The target is a DUF86 domain-containing protein from Candidatus Lokiarchaeota archaeon.

Target sequence: MNMNRREQYQTKLNFITDKMHNLPENPNETESSIENFFQTIQTSIEASIEVIAMLCKDFDFEEGDMYANLDQLRAINVFSPEFVKEMRQLNAMRYLIRQKFTSTDENLLAEQKIVTIKILDEFVGRIDETISERLSHIK

Starting binder, a nanobody numbered sequentially along the chain shown: QVQLVESGGGLVQAGGSLRLSCAASGFDFDFFLMAWYRQAPGKEREWVAAIIKFFHEIKYADSVKGRFTISRDNAKNTVYLQMNSLKPEDTAVYYCYVLDDYDYWGQGTQVTVSA

Computed backbone of the complex, before any changes:
């Protein structure tokens, strides 16, 4: 049985939420603990990019890159300008992780955990609200 | 539209010094990462020094610690690499790398260290 569109959204949103709840409290014990911490963040950001593309398609926009898609969603008030700025900054972390320029500092890791959870929890909530209020016709 | 121009490369004897510059042109950016990479013939490109603004950190590859210093001039959108006590092993093409929303690479500048 194929998943419907709402189930596809919910699967990806649950993935993001589960990953955020499973971020370790103290990742700075070994190099592999730090790598796992940032890999979890990276996969969560990638899932959010996929959700943004799905949403742009369901609003009948021409699909662009991640930043173009964010601008489209800002233009229709799905995201505020400030939230788009936060998403852009969080998304830049994919490049830092890819280039192995991650931090080992305990305080920076703790701060990054808090900021990432805050942004992605808000993301999940805004997508849920948008689907319910503005795309109630999708199945 | 962002362009990176490296300069300051050249031929120098072992034990000498060079200063590389990377000037960004285009619109002003608040970069998350400014780095120098290098690639020797037949080897993979490797990072050498980085200013990781996102984490307020500066990092160096073990092979250059104590000899190389990365710095920046925000008013000129320019990043520098001061290379002291140069060794023949430092011979490579040196590339500037910056990250904002997207990443950007320079075309490279050759550094050749003779014995």
């Amino acid at each position: 049985m194929n998943m419907n569109r709402r189930e596809q959204y919910q699967t990806k949103l649950n993935f993001i939420t589960d990953k955020m709840h499973n971020l370790p409290e103290n990742p700075n014990e070994t190099e592999s603990s730090i790598e796992n911490f940032f890999q979890t963040i990276q996969t969560s950001i990638e899932a959010s990019i996929e959700v943004i593309a799905m949403l742009c398609k369901d609003f009948d926009f021409e699909e662009g890159d991640m930043y173009a898609n964010l601008d489209q969603l800002r233009a229709i008030n799905v995201f505020s300008p400030e939230f788009v700025k936060e998403m852009r900054q969080l998304n830049a972390m994919r490049y830092l992780i890819r280039q192995k320029f991650t931090s080992t500092d305990e305080n920076l890791l703790a701060e990054q955990k808090i900021v990432t959870i805050k942004i992605l929890d808000e993301f999940v909530g805004r997508i849920d609200e948008t689907i319910s209020e503005r795309l109630s016709h999708i199945k | 539209q962002v362009q990176l121009v490296e300069s300051g490369g050249g031929l120098v004897q072992a034990g000498g010094s060079l200063r590389l510059s990377c000037a960004a042109s285009g619109f002003d950016f608040d970069f998350f990462l400014m780095a120098w990479y290098r690639q020797a013939p037949g080897k993979e490109r490797e990072w050498v020094a980085a200013i990781i603004k996102f984490f307020h950190e500066i990092k160096y590859a073990d092979s250059v610690k104590g000899r190389f210093t990365i710095s920046r001039d925000n008013a000129k959108n320019t990043v520098y690499l001061q290379m002291n006590s140069l060794k023949p092993e430092d011979t490579a093409v040196y590339y500037c790398y910056v990250l904002d929303d997207y990443d950007y690479w320079g075309q490279g500048t050759q550094v050749t260290v003779s014995a």

All the structures here, and all the effects on binding, are computed by a model rather than measured.

Consider a design with two substitutions, Phe29Tyr in CDR1 and Asp103Pro in CDR3. In the starting binder, neither Phe29 nor Asp103 has a steady contact with the target. What happens when both change?

Predicted affinity rises, and both substitutions are carried forward into the working design. Pro103 now rests against the target's Tyr67, while Tyr29 still finds no steady partner. Nearby, Phe55 adds contacts with the target's Met93 and Phe101, although Tyr102 loses its hydrogen bond to Asp65. A likely reason is that a nonpolar proline suits an aromatic neighbor better than a charged aspartate does, but the two substitutions arrive together and the gain can't be divided between them.

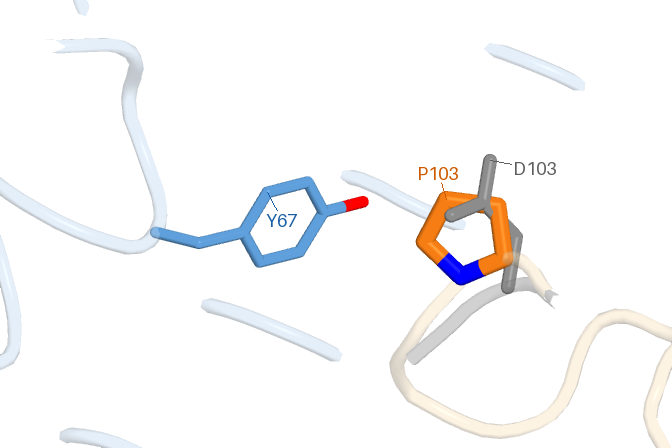
Asp103Pro beside the target's Tyr67, with the old side chain in gray, the new one in orange and the target's residue in blue. Dashes in these pictures mark polar contacts in a single prediction; some don't hold up in repeat predictions, and the text doesn't count them.

Next to that proline, CDR3 residue Tyr102 packs against the target's Tyr67. The next design makes one substitution, Tyr102Arg. Can a long, positively charged chain take the place of an aromatic ring here, with the target's Arg88 in the neighborhood?

Predicted affinity rises again, and Arg102 joins the working design. The arginine keeps the contact with Tyr67, and Tyr29 now packs on the target's Lys85. Arg102 also sits close to Arg88, a pairing of like charges that should be unfavorable. The contacts therefore don't fully explain the gain; what they do show is that the ring of Tyr102 is not essential for covering Tyr67.

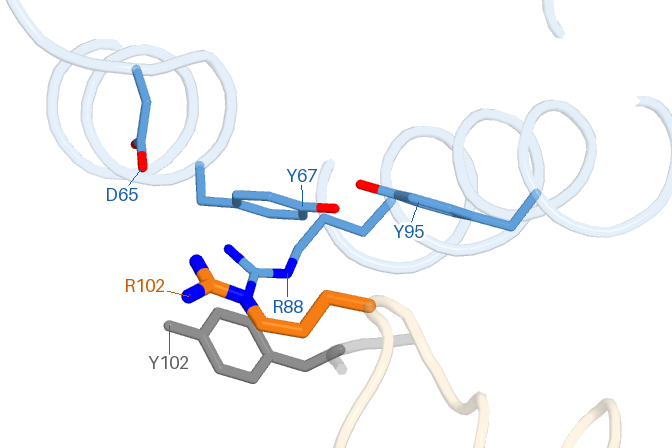
Tyr102Arg, drawn with the target's Asp65, Tyr67, Arg88 and Tyr95.

Leu99, also in CDR3, lies against three target residues: Ala92, Tyr95 and Leu96. Suppose it becomes isoleucine, Leu99Ile, a side chain with the same number of carbons but a different branching. Does the shape matter?

Predicted affinity stays about the same, and the working design keeps Leu99. Ile99 holds on to Tyr95 but no longer makes steady contact with Ala92 or Leu96. The similar size and greasiness of the two side chains probably account for the small effect.

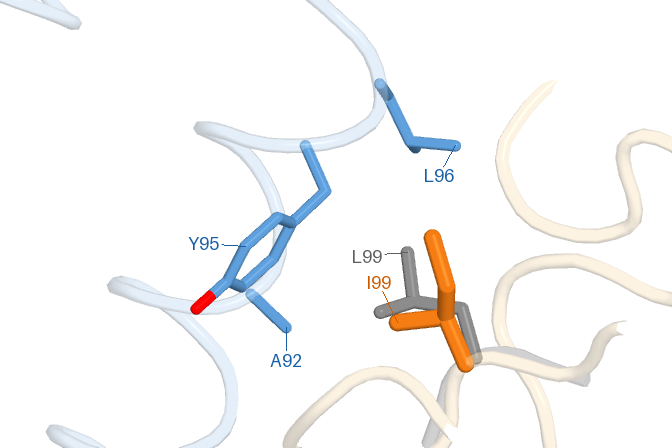
Leu99Ile, drawn with the target's Ala92, Tyr95 and Leu96.

Two acidic residues are replaced together in the next design: Glu57Ser in CDR2 and Asp100Ser in CDR3. Glu57 hydrogen-bonds to the target's Ser103, while Asp100 only grazes Ala92. What is lost if both charges go?

Very little, it seems: predicted affinity is level with that of the working design, which stays unchanged. Ser57 has no steady contact, and Ser100 is as marginal as the aspartate was. Lys59 also gives up its hydrogen bond to the backbone of the target's Thr102, while His56 gains a contact with Leu108. That new nonpolar contact may help to offset the lost hydrogen bonds.

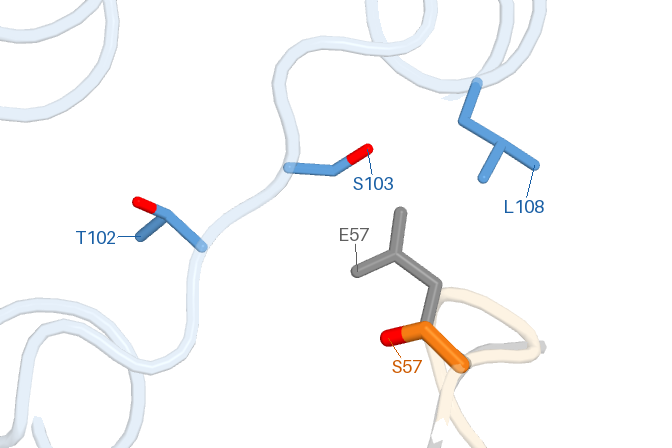
Glu57Ser, drawn with the target's Thr102, Ser103 and Leu108.

Now take three substitutions at once: Phe55Leu, Leu99Ile and Asp100Ser. Phe55, in CDR2, touches six target residues: Phe38, Met93, Phe101, Thr102, Ser103 and Leu108. Leu99 covers Ala92, Tyr95 and Leu96, and Asp100 is at the edge of Ala92. How does the trio fare?

Predicted affinity falls, and none of the three is kept. Leu55 retains only Thr102 and Ser103, Ile99 is left with weak contacts, and the hydrogen bonds from Glu57 and Lys59 disappear. New contacts, Phe32 with Leu96 and a hydrogen bond from Tyr97 to Gln99, don't make up the difference. Leu99Ile has little effect alone, so suspicion falls on the smaller, non-aromatic side chain at 55, though this design doesn't isolate it.

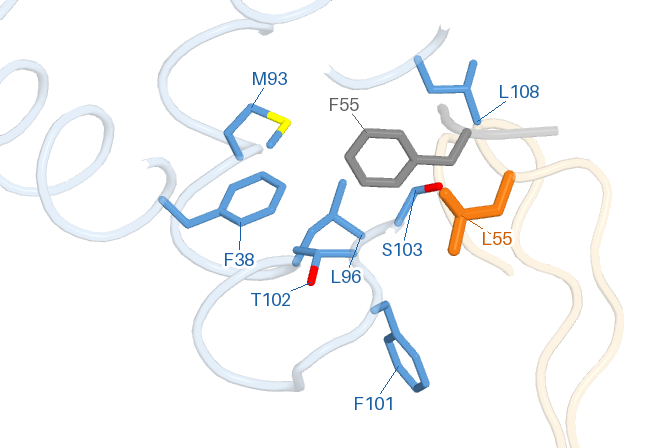
Phe55Leu, drawn with the target's Phe38, Met93, Leu96, Phe101, Thr102, Ser103 and Leu108.

Another trio combines Ile52Thr, Phe55Leu and Tyr97Trp. Ile52, in CDR2, packs on the target's Phe101; Phe55 makes the broad set of contacts just described; Tyr97, in CDR3, sits only at the margin of Tyr95. What does the model make of it?

Predicted affinity falls sharply, and the working design stands. The model doesn't settle on a reliable placement for this variant, so there are no new contacts to read. Threonine is more polar than isoleucine and may suit the greasy face of Phe101 poorly, but the blame can't be shared out among the three substitutions.

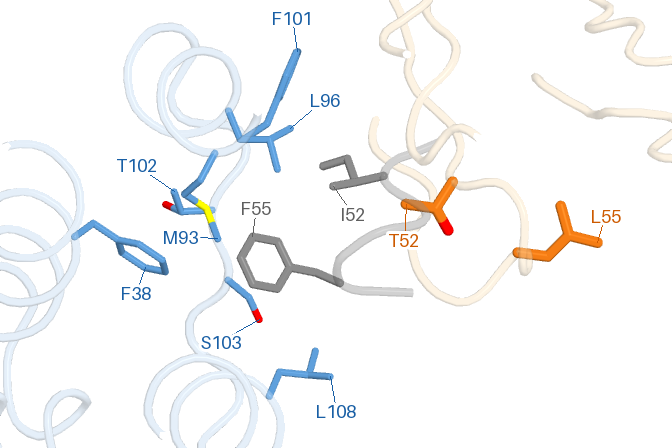
Ile52Thr and Phe55Leu laid onto the earlier design's pose, with the target's Phe38, Met93, Leu96, Phe101, Thr102, Ser103 and Leu108.

What if position 52 is made larger instead? This design carries Ile52Tyr with Tyr29Phe, which restores the starting residue at 29, and Tyr97Phe. Before the change, Ile52 packs on the target's Phe101, Tyr29 on Lys85, and Tyr97 lies near Tyr95 without a firm contact.

Predicted affinity drops steeply, and nothing is carried forward. Once more the modelled pose is too uncertain to support a list of contacts. A tyrosine may be too bulky where isoleucine fits against Phe101, but that is only a guess, since three positions change together.

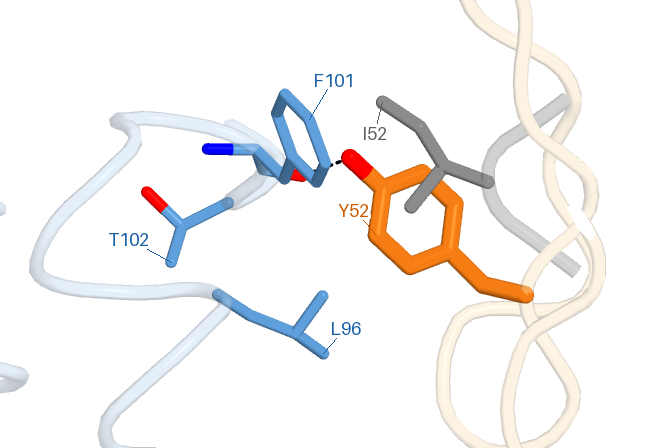
Ile52Tyr, drawn with the target's Leu96, Phe101 and Thr102.

Glu57Ser can also be tried by itself. In the working design, Glu57 hydrogen-bonds to the target's Ser103. How much does that bond matter?

Predicted affinity barely moves, and Glu57 remains in the working design. Ser57 makes no steady contact, so the hydrogen bond vanishes at no clear cost. One plausible reading is that a charged side chain gives up favorable contact with water to form such a bond, leaving little net benefit.

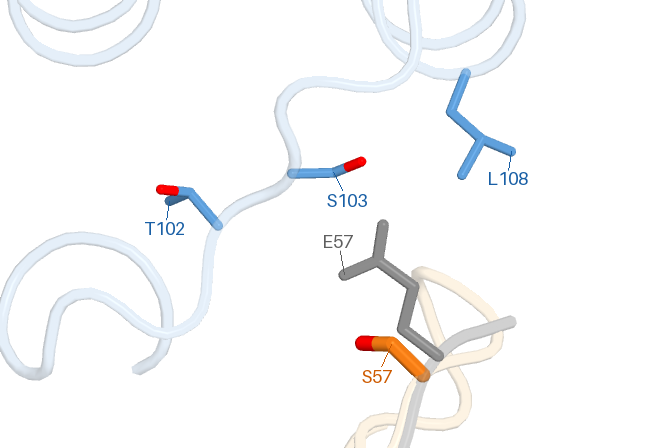
Glu57Ser, drawn with the target's Thr102, Ser103 and Leu108.

The same serine appears in a design with two other substitutions: Phe32Gln in CDR1, and Lys53Ile and Glu57Ser in CDR2. Phe32 packs on the target's Gln89 and Ala92, Lys53 has no steady contact, and Glu57 bonds to Ser103. What does the combination do?

Predicted affinity rises sharply, and all three substitutions enter the working design. The side chain of Gln32 hydrogen-bonds to the backbone of the target's Gln89, where a polar group is a reasonable match. Tyr29 now also packs on Gln89, and His56 on Leu108, while Phe55 loses Phe101 and Lys59 its bond to the Thr102 backbone. Ile53 touches nothing steadily. Since Glu57Ser alone changes little, the gain probably comes from position 32, position 53 or the combination; no variant separates them.

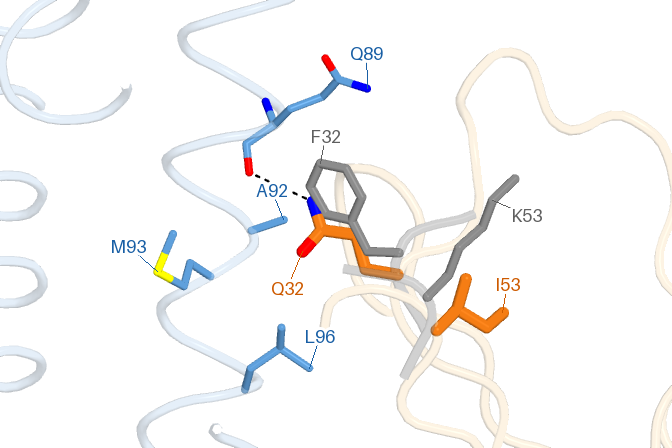
Phe32Gln and Lys53Ile, drawn with the target's Gln89, Ala92, Met93 and Leu96.

With this new background, CDR3 can be revisited. The next design pairs Leu99Ile with Asp100Ser. Leu99 packs on the target's Ala92, Tyr95 and Leu96, and Asp100 still only skims Ala92. Does the pair behave differently now?

Predicted affinity is essentially unchanged, and the working design keeps both original residues. Ile99 holds only Tyr95, and Ser100 remains marginal. Elsewhere Tyr29 reaches Arg88, Phe55 regains Phe101, and Tyr97 hydrogen-bonds to Gln99. These small gains may balance the contact lost at 99.

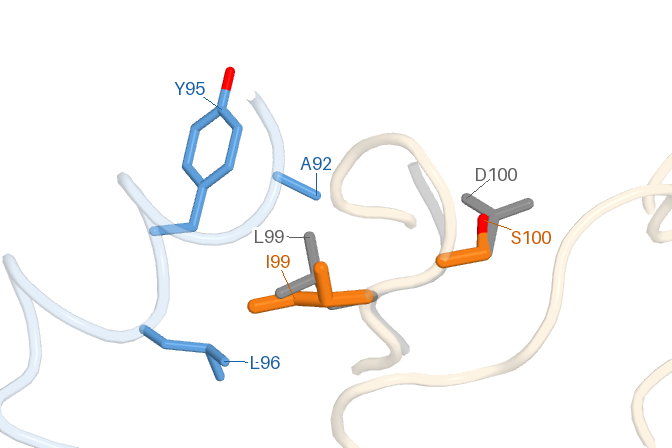
Leu99Ile and Asp100Ser, drawn with the target's Ala92, Tyr95 and Leu96.

Add a third substitution, Leu33Val, to Leu99Ile and Asp100Ser. Leu33, in CDR1, packs on the target's Leu96 and Phe101; the contacts at 99 and 100 are as before. Is trimming two greasy side chains at once too much?

Apparently not: predicted affinity stays where it was, and so does the working design. Val33 keeps both Leu96 and Phe101, while Ile99 keeps Tyr95 and Leu96. The side chains remain nonpolar and lose little bulk, which likely explains the tolerance.

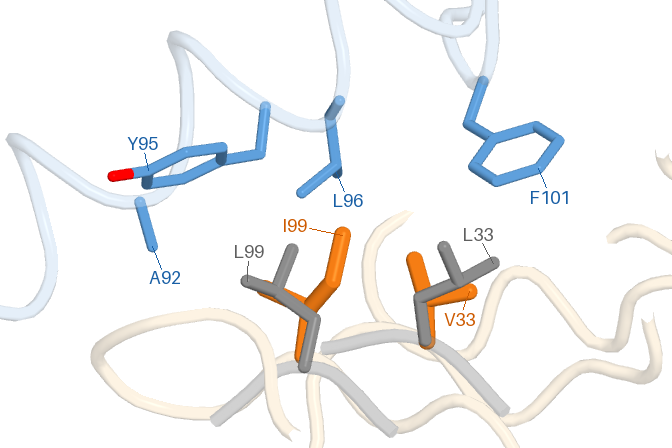
Leu33Val and Leu99Ile, drawn with the target's Ala92, Tyr95, Leu96 and Phe101.

What does Asp100Ser do alone, given that Asp100 has only a fleeting contact with the target's Ala92?

It leaves predicted affinity flat, and Asp100 stays in the working design. Ser100 is just as peripheral, and the only contact gained is Phe55 on Phe101. A residue with so little contact has little to lose when one small polar side chain replaces another.

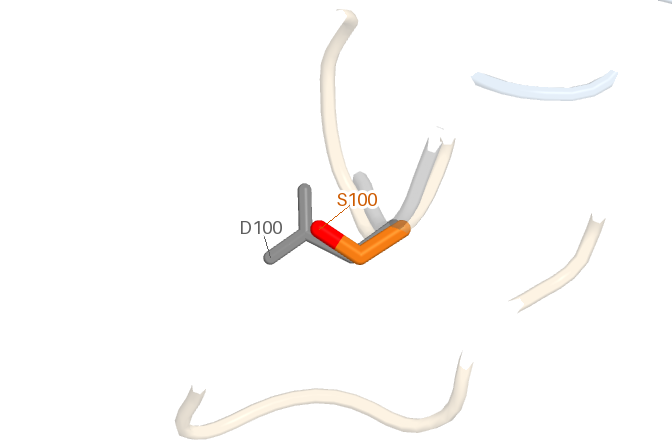
Asp100Ser, with no target residue close enough to be drawn.

Phe55Leu, too, can be examined without companions. In the working design, Phe55 packs on the target's Phe38, Leu96, Thr102 and Ser103. Will leucine do?

Predicted affinity falls sharply, and Phe55 is retained. Leu55 touches Thr102, Ser103 and Leu108 but loses Phe38 and Leu96. His56 lets go of Leu108, and Lys59 loses its hydrogen bond to the backbone of Lys100. Here the substitution is isolated, so the loss belongs to it: leucine is smaller and lacks the aromatic ring, and probably can't cover the same surface.

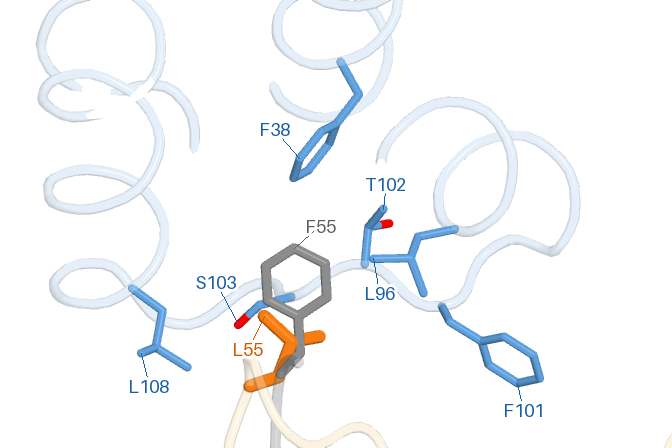
Phe55Leu, drawn with the target's Phe38, Leu96, Phe101, Thr102, Ser103 and Leu108.

Asp101 in CDR3 looks well employed. It forms a salt bridge with the target's Arg88 and packs on it, and its backbone hydrogen-bonds to Tyr67. What if the charge is replaced by a ring, Asp101Tyr?

Predicted affinity hardly changes, and Asp101 stays. Tyr101 gives up the salt bridge and the backbone hydrogen bond, but it packs on both Tyr67 and Arg88. Arg102 also no longer crowds Arg88 with its like charge. The broad aromatic contact may compensate for the lost charge pairing.

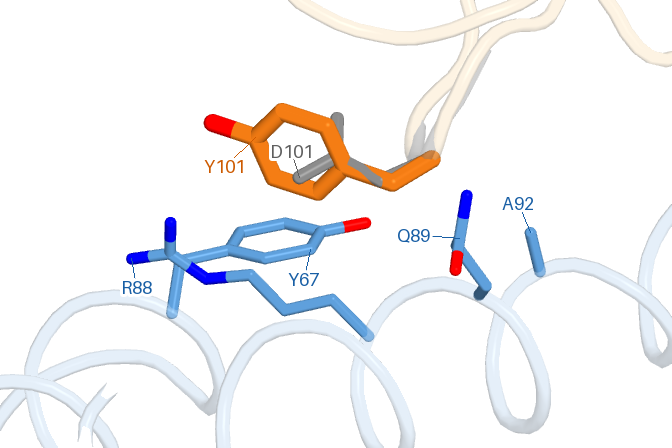
Asp101Tyr, drawn with the target's Tyr67, Arg88, Gln89 and Ala92.

Leu33Val is the next design's only substitution. Leu33 packs on the target's Leu96 and Phe101. Does the shorter side chain still reach?

It does, and predicted affinity remains about even; the working design keeps Leu33. Val33 touches the same two residues, while Tyr29 gains Arg88 and Phe55 gains Met93. Both side chains are compact and nonpolar, which probably makes them interchangeable here.

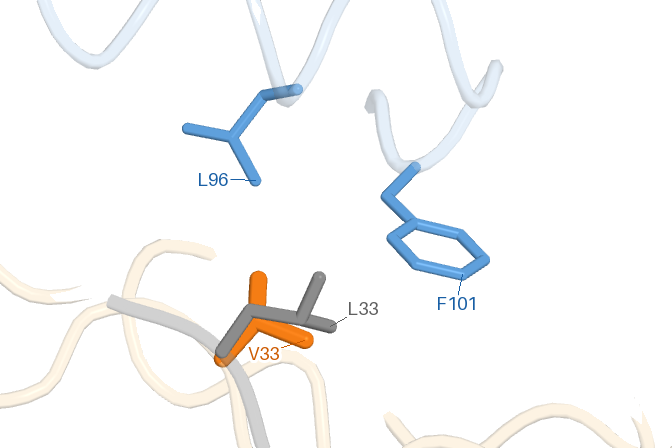
Leu33Val, drawn with the target's Leu96 and Phe101.

Asp100 has so far been exchanged only for serine. The next design tries something large and greasy, Asp100Phe, at this spot on the fringe of the target's Ala92. Does the ring find a surface to cover?

It doesn't, and predicted affinity falls, so Asp100 stays. Phe100 is no closer to a steady contact than the aspartate was. Phe55 gains Met93 and Phe101, which doesn't account for the drop. A plausible cause is that a large nonpolar ring without a partner is left facing water.

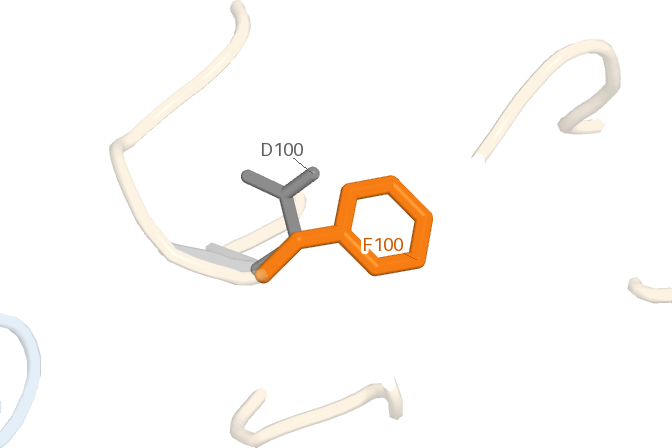
Asp100Phe, with no target residue close enough to be drawn.

The next design joins Leu33Val to Phe55Leu. Leu33 packs on the target's Leu96 and Phe101, and Phe55 on Phe38, Leu96, Thr102 and Ser103. Can the two smaller side chains settle together?

Predicted affinity falls, and neither is adopted. The modelled binder shifts on the target: Val33 keeps only Leu96, and Leu55 moves to Leu108 and Gln112. Gln32 trades its hydrogen bond to the Gln89 backbone for packing on Ala92, and Tyr29 loses Lys85 and Gln89. Because Leu33Val alone is neutral, the smaller residue at 55 is the likelier source of the loss.

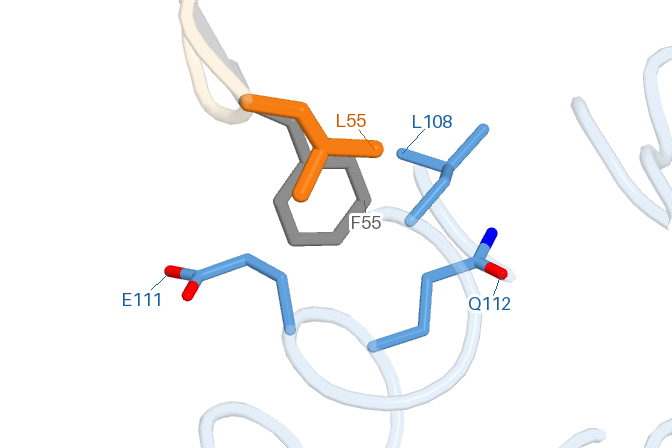
Phe55Leu, with the old binder laid onto the new pose and the target's Leu108, Glu111 and Gln112 drawn.

The best design overall is therefore the one carrying Phe29Tyr, Phe32Gln, Lys53Ile, Glu57Ser, Tyr102Arg and Asp103Pro, with predicted affinity far above that of the starting binder.

Final binder sequence: QVQLVESGGGLVQAGGSLRLSCAASGFDYDFQLMAWYRQAPGKEREWVAAIIIFFHSIKYADSVKGRFTISRDNAKNTVYLQMNSLKPEDTAVYYCYVLDDRPYWGQGTQVTVSA

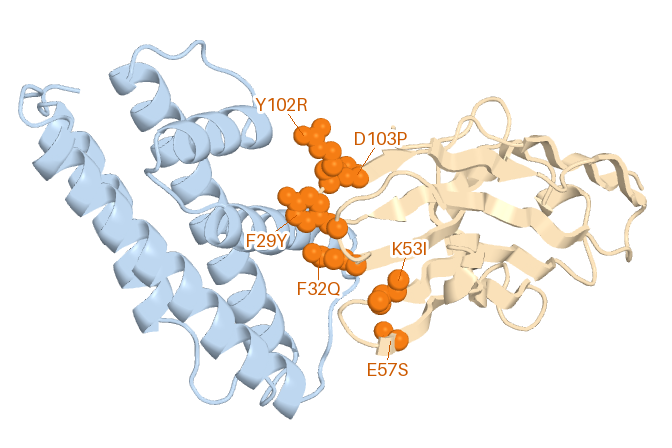
The whole final complex, with the target in pale blue, the binder in pale orange and the side chains that differ from the start as orange spheres.

What, then, does this target want from a binder? The predictions favor a greasy CDR2 centered on Phe55, which covers the target's Phe38, Leu96, Thr102 and Ser103. Leucine there lowers predicted affinity in every design that includes it, and once on its own. Ile52, against Phe101, is best left alone: threonine and tyrosine both appear in designs that do far worse, though always with other substitutions.

Positions 33 and 99 need medium-sized nonpolar side chains, and the exact shape matters little: valine serves as well as leucine at 33, and isoleucine as well as leucine at 99. At 102, arginine is favored over tyrosine, even close to Arg88. Position 101 accepts either a negative charge that pairs with Arg88 or a tyrosine that packs on it.

Some lessons keep their doubt. Gln32, with its hydrogen bond to the Gln89 backbone, looks well suited, but it arrives with Ile53 and Ser57. Pro103 and Tyr29 also arrive as a pair. Glu57 can become serine at no clear cost. At 100, aspartate and serine are equivalent, while phenylalanine is best avoided. The predictions thus favor large, greasy side chains where the target offers a surface to cover, and small or polar ones where it doesn't.